# Side chains at the interface of a minibinder and an E2 enzyme

The target was the ubiquitin-conjugating enzyme E2 from Bangiophyceae.

Target sequence: MANVSRSKLRLMTDLKLMKQEPPEGCSASPLSDDNLFVWGATIFGPPDTAWEGGIYTLRLTFSEEYPDKPPRVRFTCDMFHPNVYQDGTLCLDIIQDHWSPIYTVNTILTSIQSLLTDPNPASPANPEAAHLFTTNKEAYKQKVRKIAQRSVEC

Starting binder sequence: SKKERKEALKTLDEYEKKAEKILKKAIKKKAPKKEIDKWTQILRNIRKSKRTMDEDFNPKFVVRYVKKLMAQ

This is the structural model for those sequences.
């Protein structure tokens, strides 16, 4: 018997929820109608932060083991953030060692929004960003503002 | 809905035209670089917001977001 679609059924449910109840300032959907396993996402920079005015894009890549395993999540725009590697790979506990199958794409996006303004210093992916975040907040914000500018230049 | 999206795009068109006029006036008056840079970035945000708007994005949020930028 074909047990093809636990991951696909869950992705269809996540897509329905995203259409019906999108998180504020976020959107996500499959890049192509015929591949539910690769999504594009967009996050508007939170108001009243150095991220404001930026429009940040991500890619989510799901496996057939979703929702038992989290998607891989990567920023596809330039980023300067303590928890984002230079290749855009995101370090976030709920998509790593604190993943739960009950989490949805909505949960992932809102957690990423929170991470933008509230970095986790415990395991920095970007040492320069983590250093500036802890020692010189104004220099950190200046670098973030340049990232925000770059995000809308393309 | 498609109707809400169409109304949002129309509103963003109006904000885009307003931002273009403000920027052109600032350049003509040789306003400070900070002001010219501000309106350049607002205009870029509006244009990208229009390009990224789709069925799954909240059109009302995008309009509120741009309205806030225009008021700064």
């Amino acid at each position: 018997m074909a047990n093809v679609s636990r991951s696909k059924l869950r992705l269809m449910t996540d897509l329905k929820l995203m259409k019906q109840e999108p998180p504020e300032g976020c959107s996500a959907s499959p890049l192509s109608d015929d591949n539910l396993f690769v999504w594009g996402a967009t996050i508007f920079g939170p108001p009243d932060t150095a991220w404001e005015g930026g429009i940040y894009t991500l890619r989510l890549t799901f496996s057939e083991e979703y929702p038992d395993k989290p998607p891989r999540v990567r920023f596809t725009c330039d980023m300067f953030h303590p928890n984002v590697y230079q290749d855009g790979t995101l370090c976030l506990d709920i998509i790593q060692d604190h993943w739960s199958p009950i989490y949805t794409v909505n949960t992932i996006l809102t957690s990423i929004q929170s991470l933008l303004t509230d970095p986790n210093p415990a395991s920095p992916a970007n040492p320069e960003a983590a250093h500036l975040f802890t020692t010189n907040k104004e220099a950190y914000k200046q670098k973030v503002r340049k990232i925000a500018q770059r995000s809308v230049e393309c | 809905s498609k109707k809400e999206r169409k109304e949002a795009l129309k509103t963003l068109d109006e904000y885009e035209k307003k931002a273009e006029k403000i920027l052109k006036k600032a350049i003509k008056k040789k306003a400070p670089k900070k002001e010219i840079d501000k309106w350049t970035q607002i205009l870029r945000n509006i244009r990208k917001s229009k390009r990224t708007m789709d069925e799954d994005f909240n059109p009302k949020f995008v309009v509120r977001y741009v309205k806030k930028l225009m008021a700064q």

All structures and binding outcomes here were predicted by computation, not measured by experiment.

## The binder's second helix and its neighbors on the third

The first candidate carried R44G, in the binder's second helix. The arginine had rested against the target's V152 and E153 and formed a salt bridge with the latter. Predicted affinity increased greatly, and this candidate became the incumbent, the design on which further substitutions were made. The glycine only grazed V152. Binder Q41 gained contact with target G53, while binder K48 and S49 loosened from target V152 and F44, respectively. Removing a long side chain may have let the helix settle differently, though the contacts did not explain so large a gain.

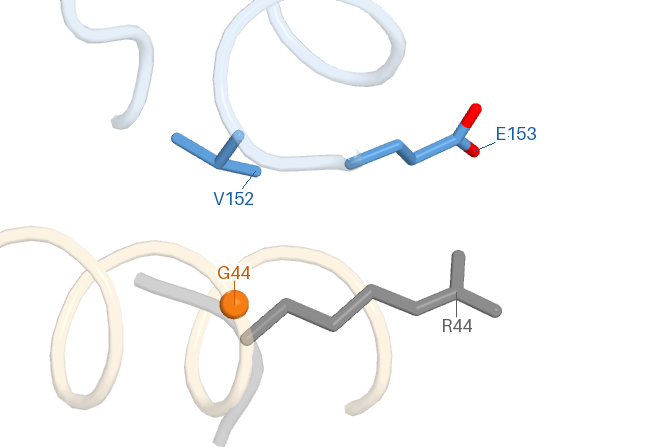
R44G, with the old side chain in gray, the new residue in orange and the target's V152 and E153 in blue. Each close-up shows one of several predicted models, with close polar atoms joined by dashes; some don't hold up in repeat predictions, and the text doesn't count them.

S49V, farther along the same helix, replaced a serine that lightly touched the target's strand residues F44 and I55. The candidate ranked far worse than the incumbent. No reliable bound arrangement emerged. Although valine would seem to suit such hydrophobic neighbors, its branched side chain may have needed more room than the site offered.

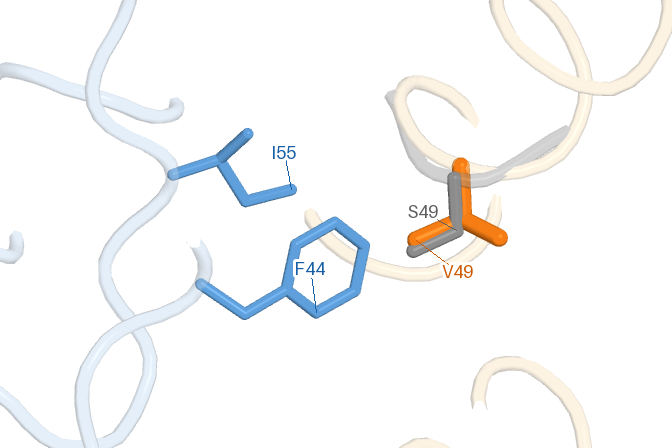
S49V beside the target's F44 and I55.

Q41Y+Y65R altered the second and third helices together. Binder Q41 had contacted target G53 and Q149, while binder Y65 had lain against target F44, G45 and G53, hydrogen bonding to the backbones of both glycines. The calculation strongly disfavored the pair. The binder could not be placed with confidence, and this candidate alone could not show which substitution was responsible.

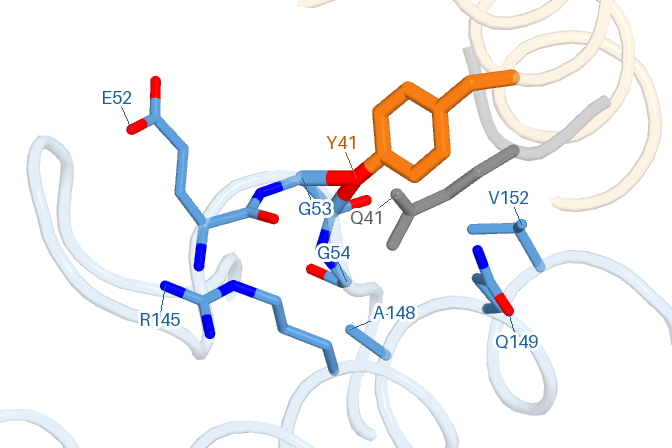
Q41Y with nearby target residues, including G53, A148, Q149 and V152.

In the third helix, L69Y exchanged a leucine that touched the target's loop residues E52 and G53. Predicted affinity decreased sharply. The tyrosine kept both partners, and binder K48 regained target V152, but binder Q41 and Y65 lost their packing against G53, and binder K68 left target P47. The larger ring probably displaced its neighbors from this loop.

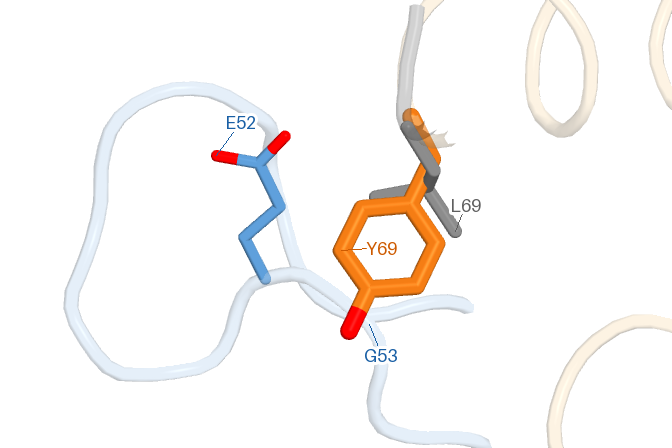
L69Y next to the target's E52 and G53.

E55A removed a second-helix glutamate that had no lasting contact with the target. The ranking was essentially unchanged, and the substitution was not kept. The alanine made a backbone hydrogen bond to target S27, while binder Q41 lost contact with target G53. The acidic side chain apparently contributed little.

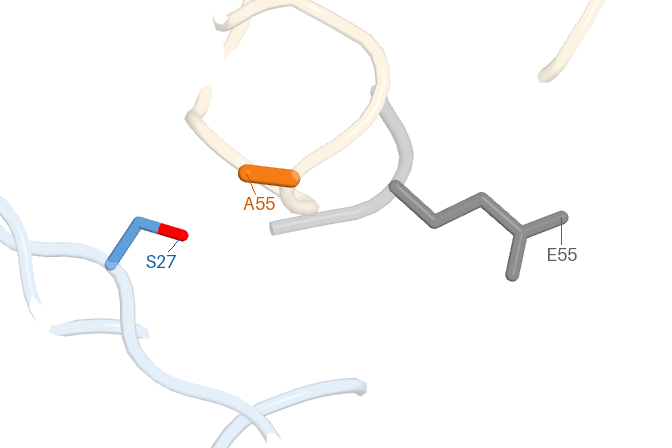
E55A near the target's S27, with the old binder laid onto the new pose.

Y65R was then tested alone, taking away the ring that met target F44 and the hydrogen bonds to the backbones of target G45 and G53. This candidate was predicted to bind far worse. It yielded no trustworthy pose. A flexible, charged arginine was presumably a poor substitute for a flat ring with a polar tip. Y65R could therefore account for the earlier paired result, leaving the effect of Q41Y unknown.

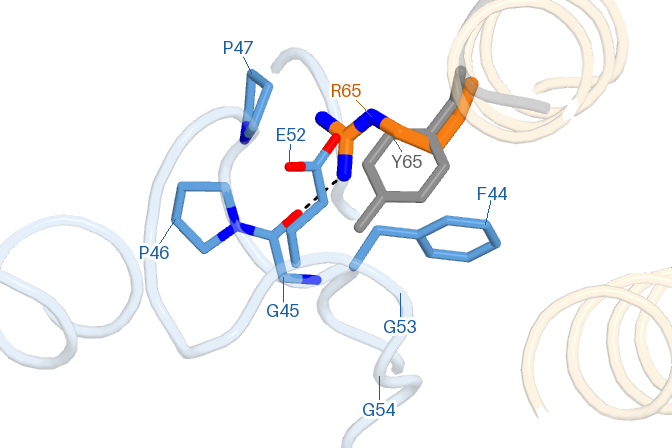
Y65R among target residues including F44, G45, P47 and G53.

## The second helix along the target's G53, I55 and Q149

N45R replaced an asparagine that hydrogen bonded to the backbone of target G53. The candidate ranked far below the incumbent. Its placement on the target was too uncertain to interpret. A backbone partner has little freedom to move, so the short amide may have supplied a reach and direction that the much longer arginine could not reproduce.

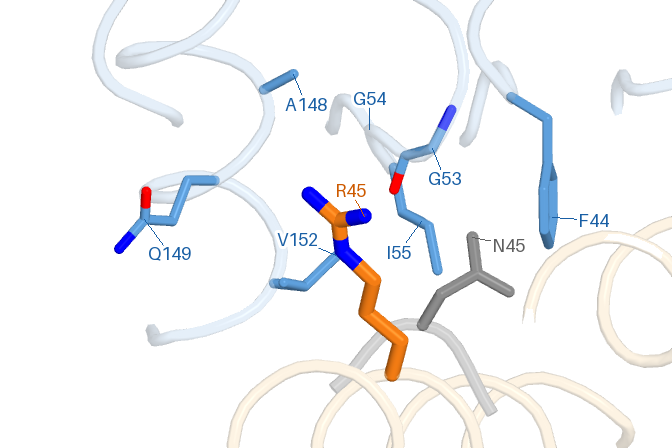
N45R with target residues including G53, G54, I55 and V152.

Q41L+S49K changed both the glutamine that met target G53 and Q149 and the serine that skimmed target F44 and I55. The result was a large decrease in predicted affinity. No dependable model of the complex was obtained. The earlier valine result cast suspicion on position 49, but this pair did not separate the two effects.

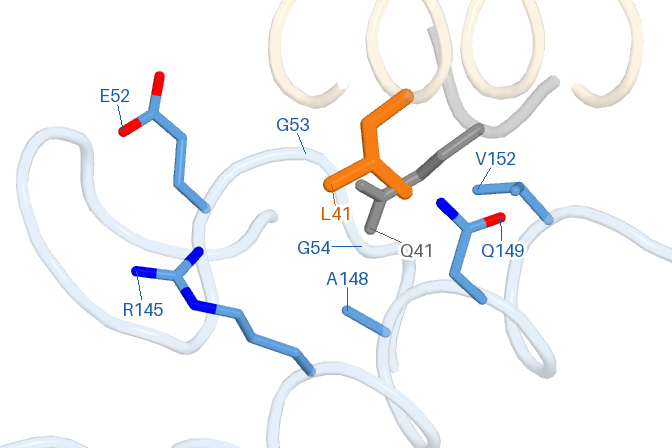
Q41L facing the target's G53, A148, Q149 and V152.

S49L put leucine in place of that same serine at the edge of target F44 and I55. It was heavily disfavored by the calculation. Again the bound position remained unresolved. Leucine suits helices well, so valine's modest helix preference could not explain both results. Limited space was the simpler inference.

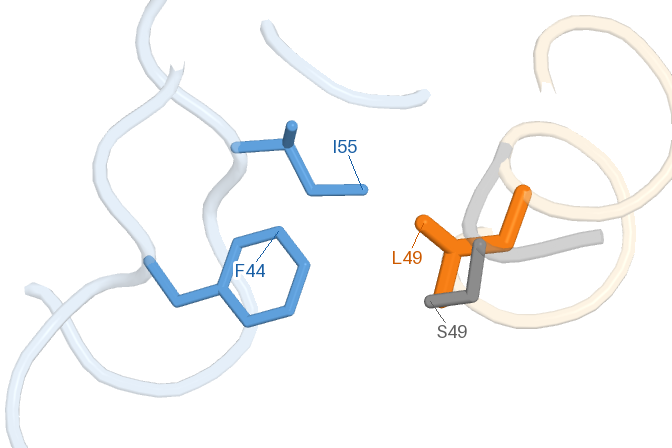
S49L alongside the target's F44 and I55.

Q41A shortened the side chain that spanned target G53 and Q149. This candidate ranked worse. Alanine still touched Q149 but no longer reached G53, suggesting that position 41 needed enough length to bridge the target's helix and the adjacent loop.

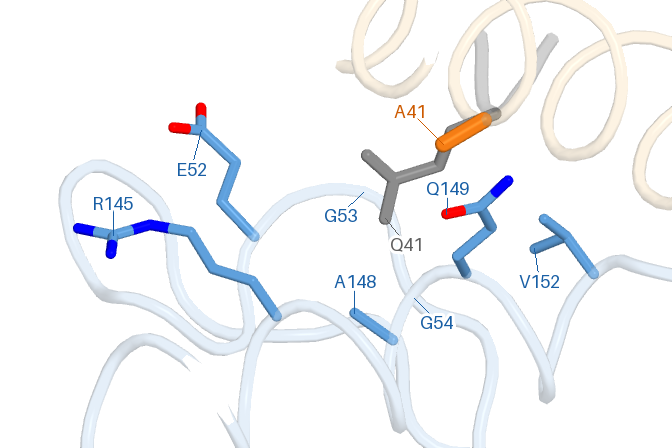
Q41A with the target's G53, Q149 and surrounding residues.

## The aromatic contacts and position 41

F61H altered a third-helix phenylalanine that lay against target E24, G25 and F44. Predicted affinity fell steeply. Histidine retained only E24; binder F57 also lost target C26, and binder K68 lost its salt bridge to target E52. The smaller, more polar ring probably covered the surface around F44 less effectively, so aromatic character alone seemed insufficient.

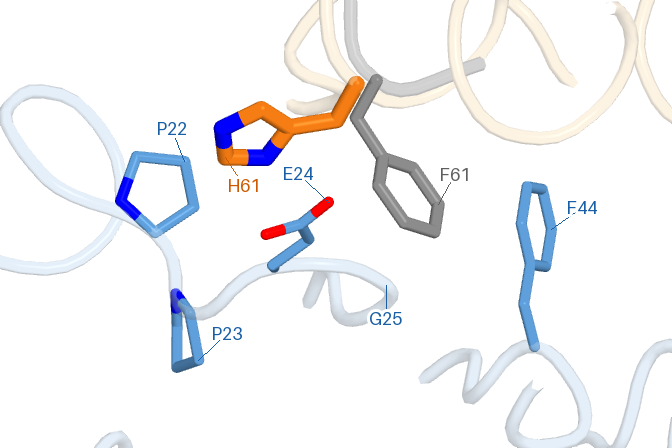
F61H near target residues including E24, G25 and F44.

Q41L was next made by itself, replacing the glutamine beside target G53 and Q149. The candidate was predicted to bind far better and became the incumbent, now carrying Q41L+R44G. Leucine kept G53, added packing against target A148 and V152, and made a backbone hydrogen bond to Q149. Binder K48 regained V152, although binder F57 lost target C26. Leucine likely matched this nonpolar patch better than glutamine while providing the reach that alanine lacked. The result also pointed to S49K as the liability in Q41L+S49K.

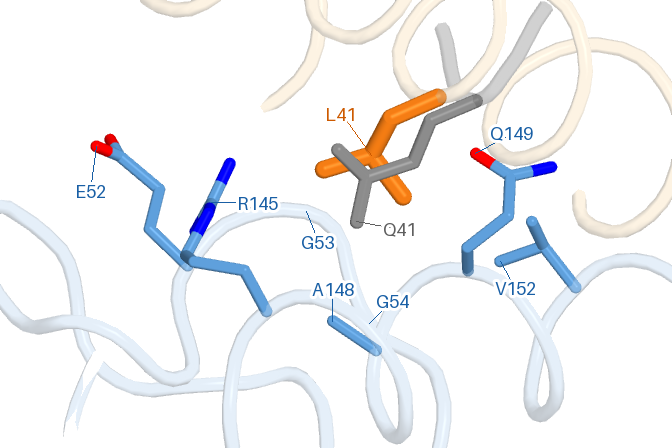
Q41L amid target residues including G53, A148, Q149 and V152.

Y65R was repeated on this incumbent, where the tyrosine still engaged target F44, G45 and G53. It ranked far worse. This time the contacts could be read: arginine kept F44 and a hydrogen bond to the G45 backbone, but lost G53. Binder F61 traded target G25 and F44 for P22, and binder L41 lost its hydrogen bond to target Q149. The tyrosine thus appeared both to grip the target's loop and to help position other binder residues.

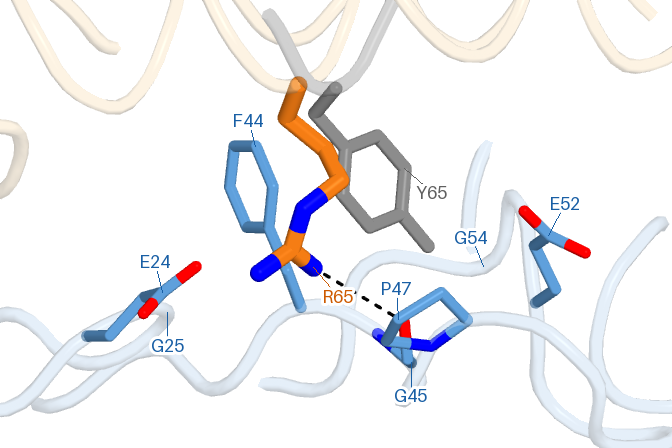
Y65R with target residues including G25, F44, G45 and P47.

## The binder's connecting loop and the target's strands

F57Q+Y65R combined that tyrosine substitution with a change in the loop between the binder's second and third helices. F57 had contacted target S27, T42 and F44, and Y65 had held target F44, G45 and G53. The calculation strongly disfavored this candidate. Glutamine merely brushed S27, arginine kept only F44, and binder K68 lost its salt bridges to target D48 and E52. Because Y65R was already very costly alone, the result said little about position 57.

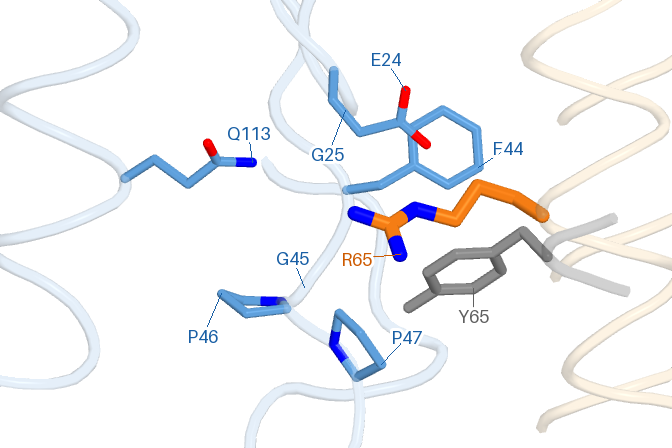
Y65R beside target residues including F44, G45, P46 and P47.

T52I+D56I replaced a second-helix threonine with no persistent target contact and a loop aspartate that hydrogen bonded to target S29. Predicted affinity increased, and both substitutions passed into the incumbent. Their direct contacts were light: binder I52 grazed target T42 and I55, and binder I56 grazed target S27 and F44. Nearby, binder E55 gained a backbone hydrogen bond to S27, and binder F57 reached target M18 and K19. A more hydrophobic surface facing the strands may have reseated the loop, but neither substitution could be credited separately.

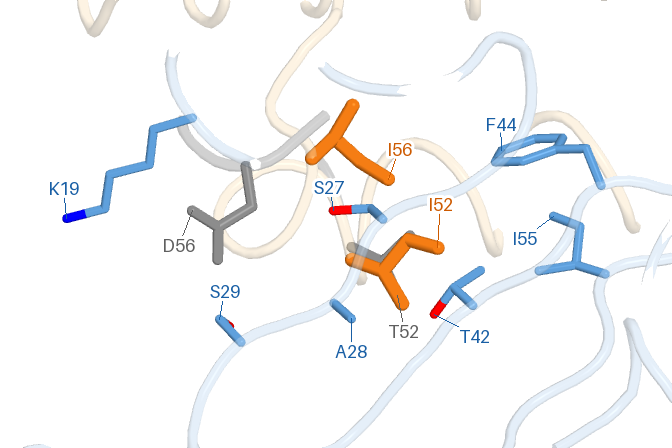
T52I+D56I opposite target residues including S27, S29, T42, F44 and I55.

F57A removed the loop's phenyl ring, which by then lay against target M18, K19, P22 and S29. The candidate ranked about level with the incumbent, which was retained. Alanine touched target P22 and S27 and made a backbone hydrogen bond to S27, while binder E55 lost its own. Binder I56 settled onto target F44, and binder K68 lost its salt bridge to target E52. The loop seemed able to compensate for the missing ring, a reminder that a well-connected residue need not be essential.

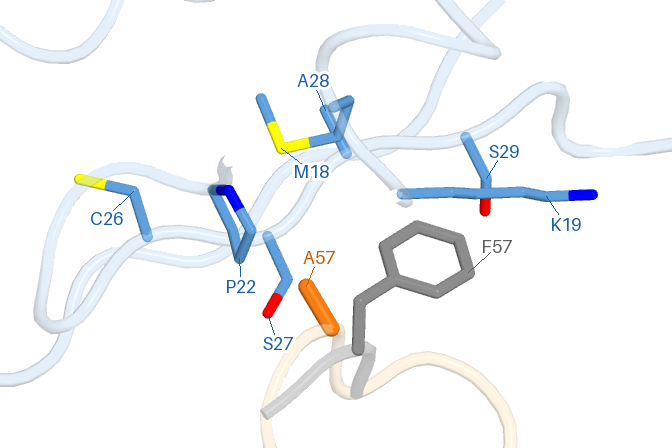
F57A with target residues including M18, K19, P22, S27 and S29.

I46T+S49K changed a second-helix isoleucine without a stable target partner, together with the serine bordering target F44 and I55. This candidate was predicted to bind far worse and was set aside. Threonine likewise found no steady partner, whereas lysine pressed against F44 and I55. Binder D37 gained a backbone hydrogen bond to target Q149 as binder L41 lost its own, and binder N45 and K48 lost packing against target I55 and V152, respectively. Lysine may have wedged the helix out of position, consistent with every other enlargement of S49, though a cost from I46T could not be excluded.

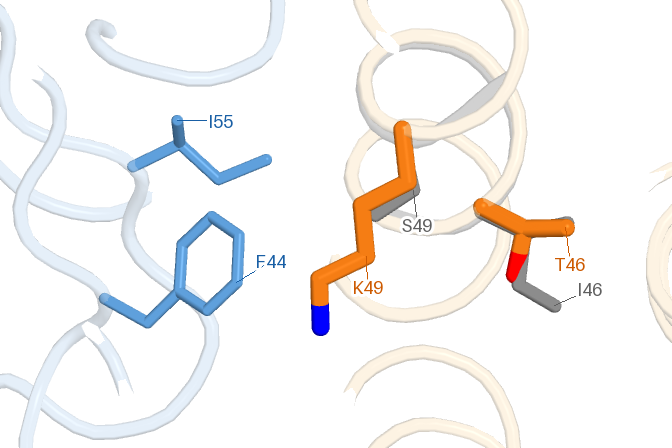
I46T+S49K with the target's F44 and I55.

## The interface as a whole

The best-ranked design carried Q41L+R44G+T52I+D56I and was predicted to bind far better than the starting binder, with a confidently modelled interface.

Its sequence: SKKERKEALKTLDEYEKKAEKILKKAIKKKAPKKEIDKWTLILGNIRKSKRIMDEIFNPKFVVRYVKKLMAQ

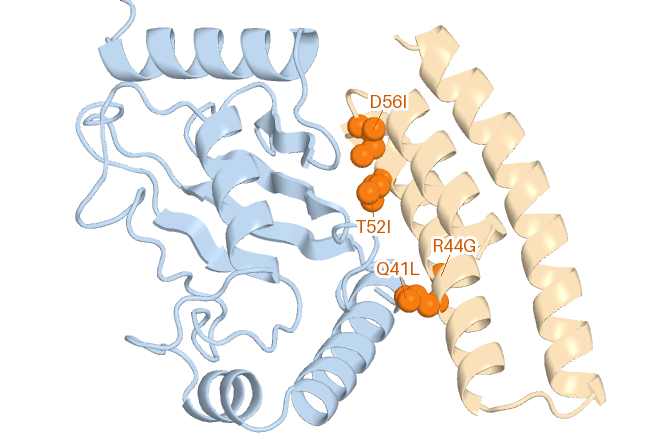
The whole final complex, with the target in pale blue, the binder in pale orange and side chains that differ from the start as orange spheres.

On the binder's second helix, the predictions favored leucine at 41 against target G53, A148 and V152, and glycine over arginine at 44, even at the price of a salt bridge. They also favored keeping a short hydrogen-bonding asparagine at 45 and a small serine at 49. On the third helix, they favored phenylalanine at 61 and tyrosine at 65 around target F44, with the tyrosine bonded to the backbones of target G45 and G53, and leucine at 69.

Salt bridges from binder R64 to target E24, and from binder K68 to target D48 and E52, bordered this core but were not tested directly. Isoleucines at binder positions 52 and 56 were favored as a pair, while positions 55 and 57 each tolerated alanine. The choices to avoid, according to the predictions, were alanine at 41, arginine at 45 or 65, histidine at 61, tyrosine at 69 and added bulk at 49.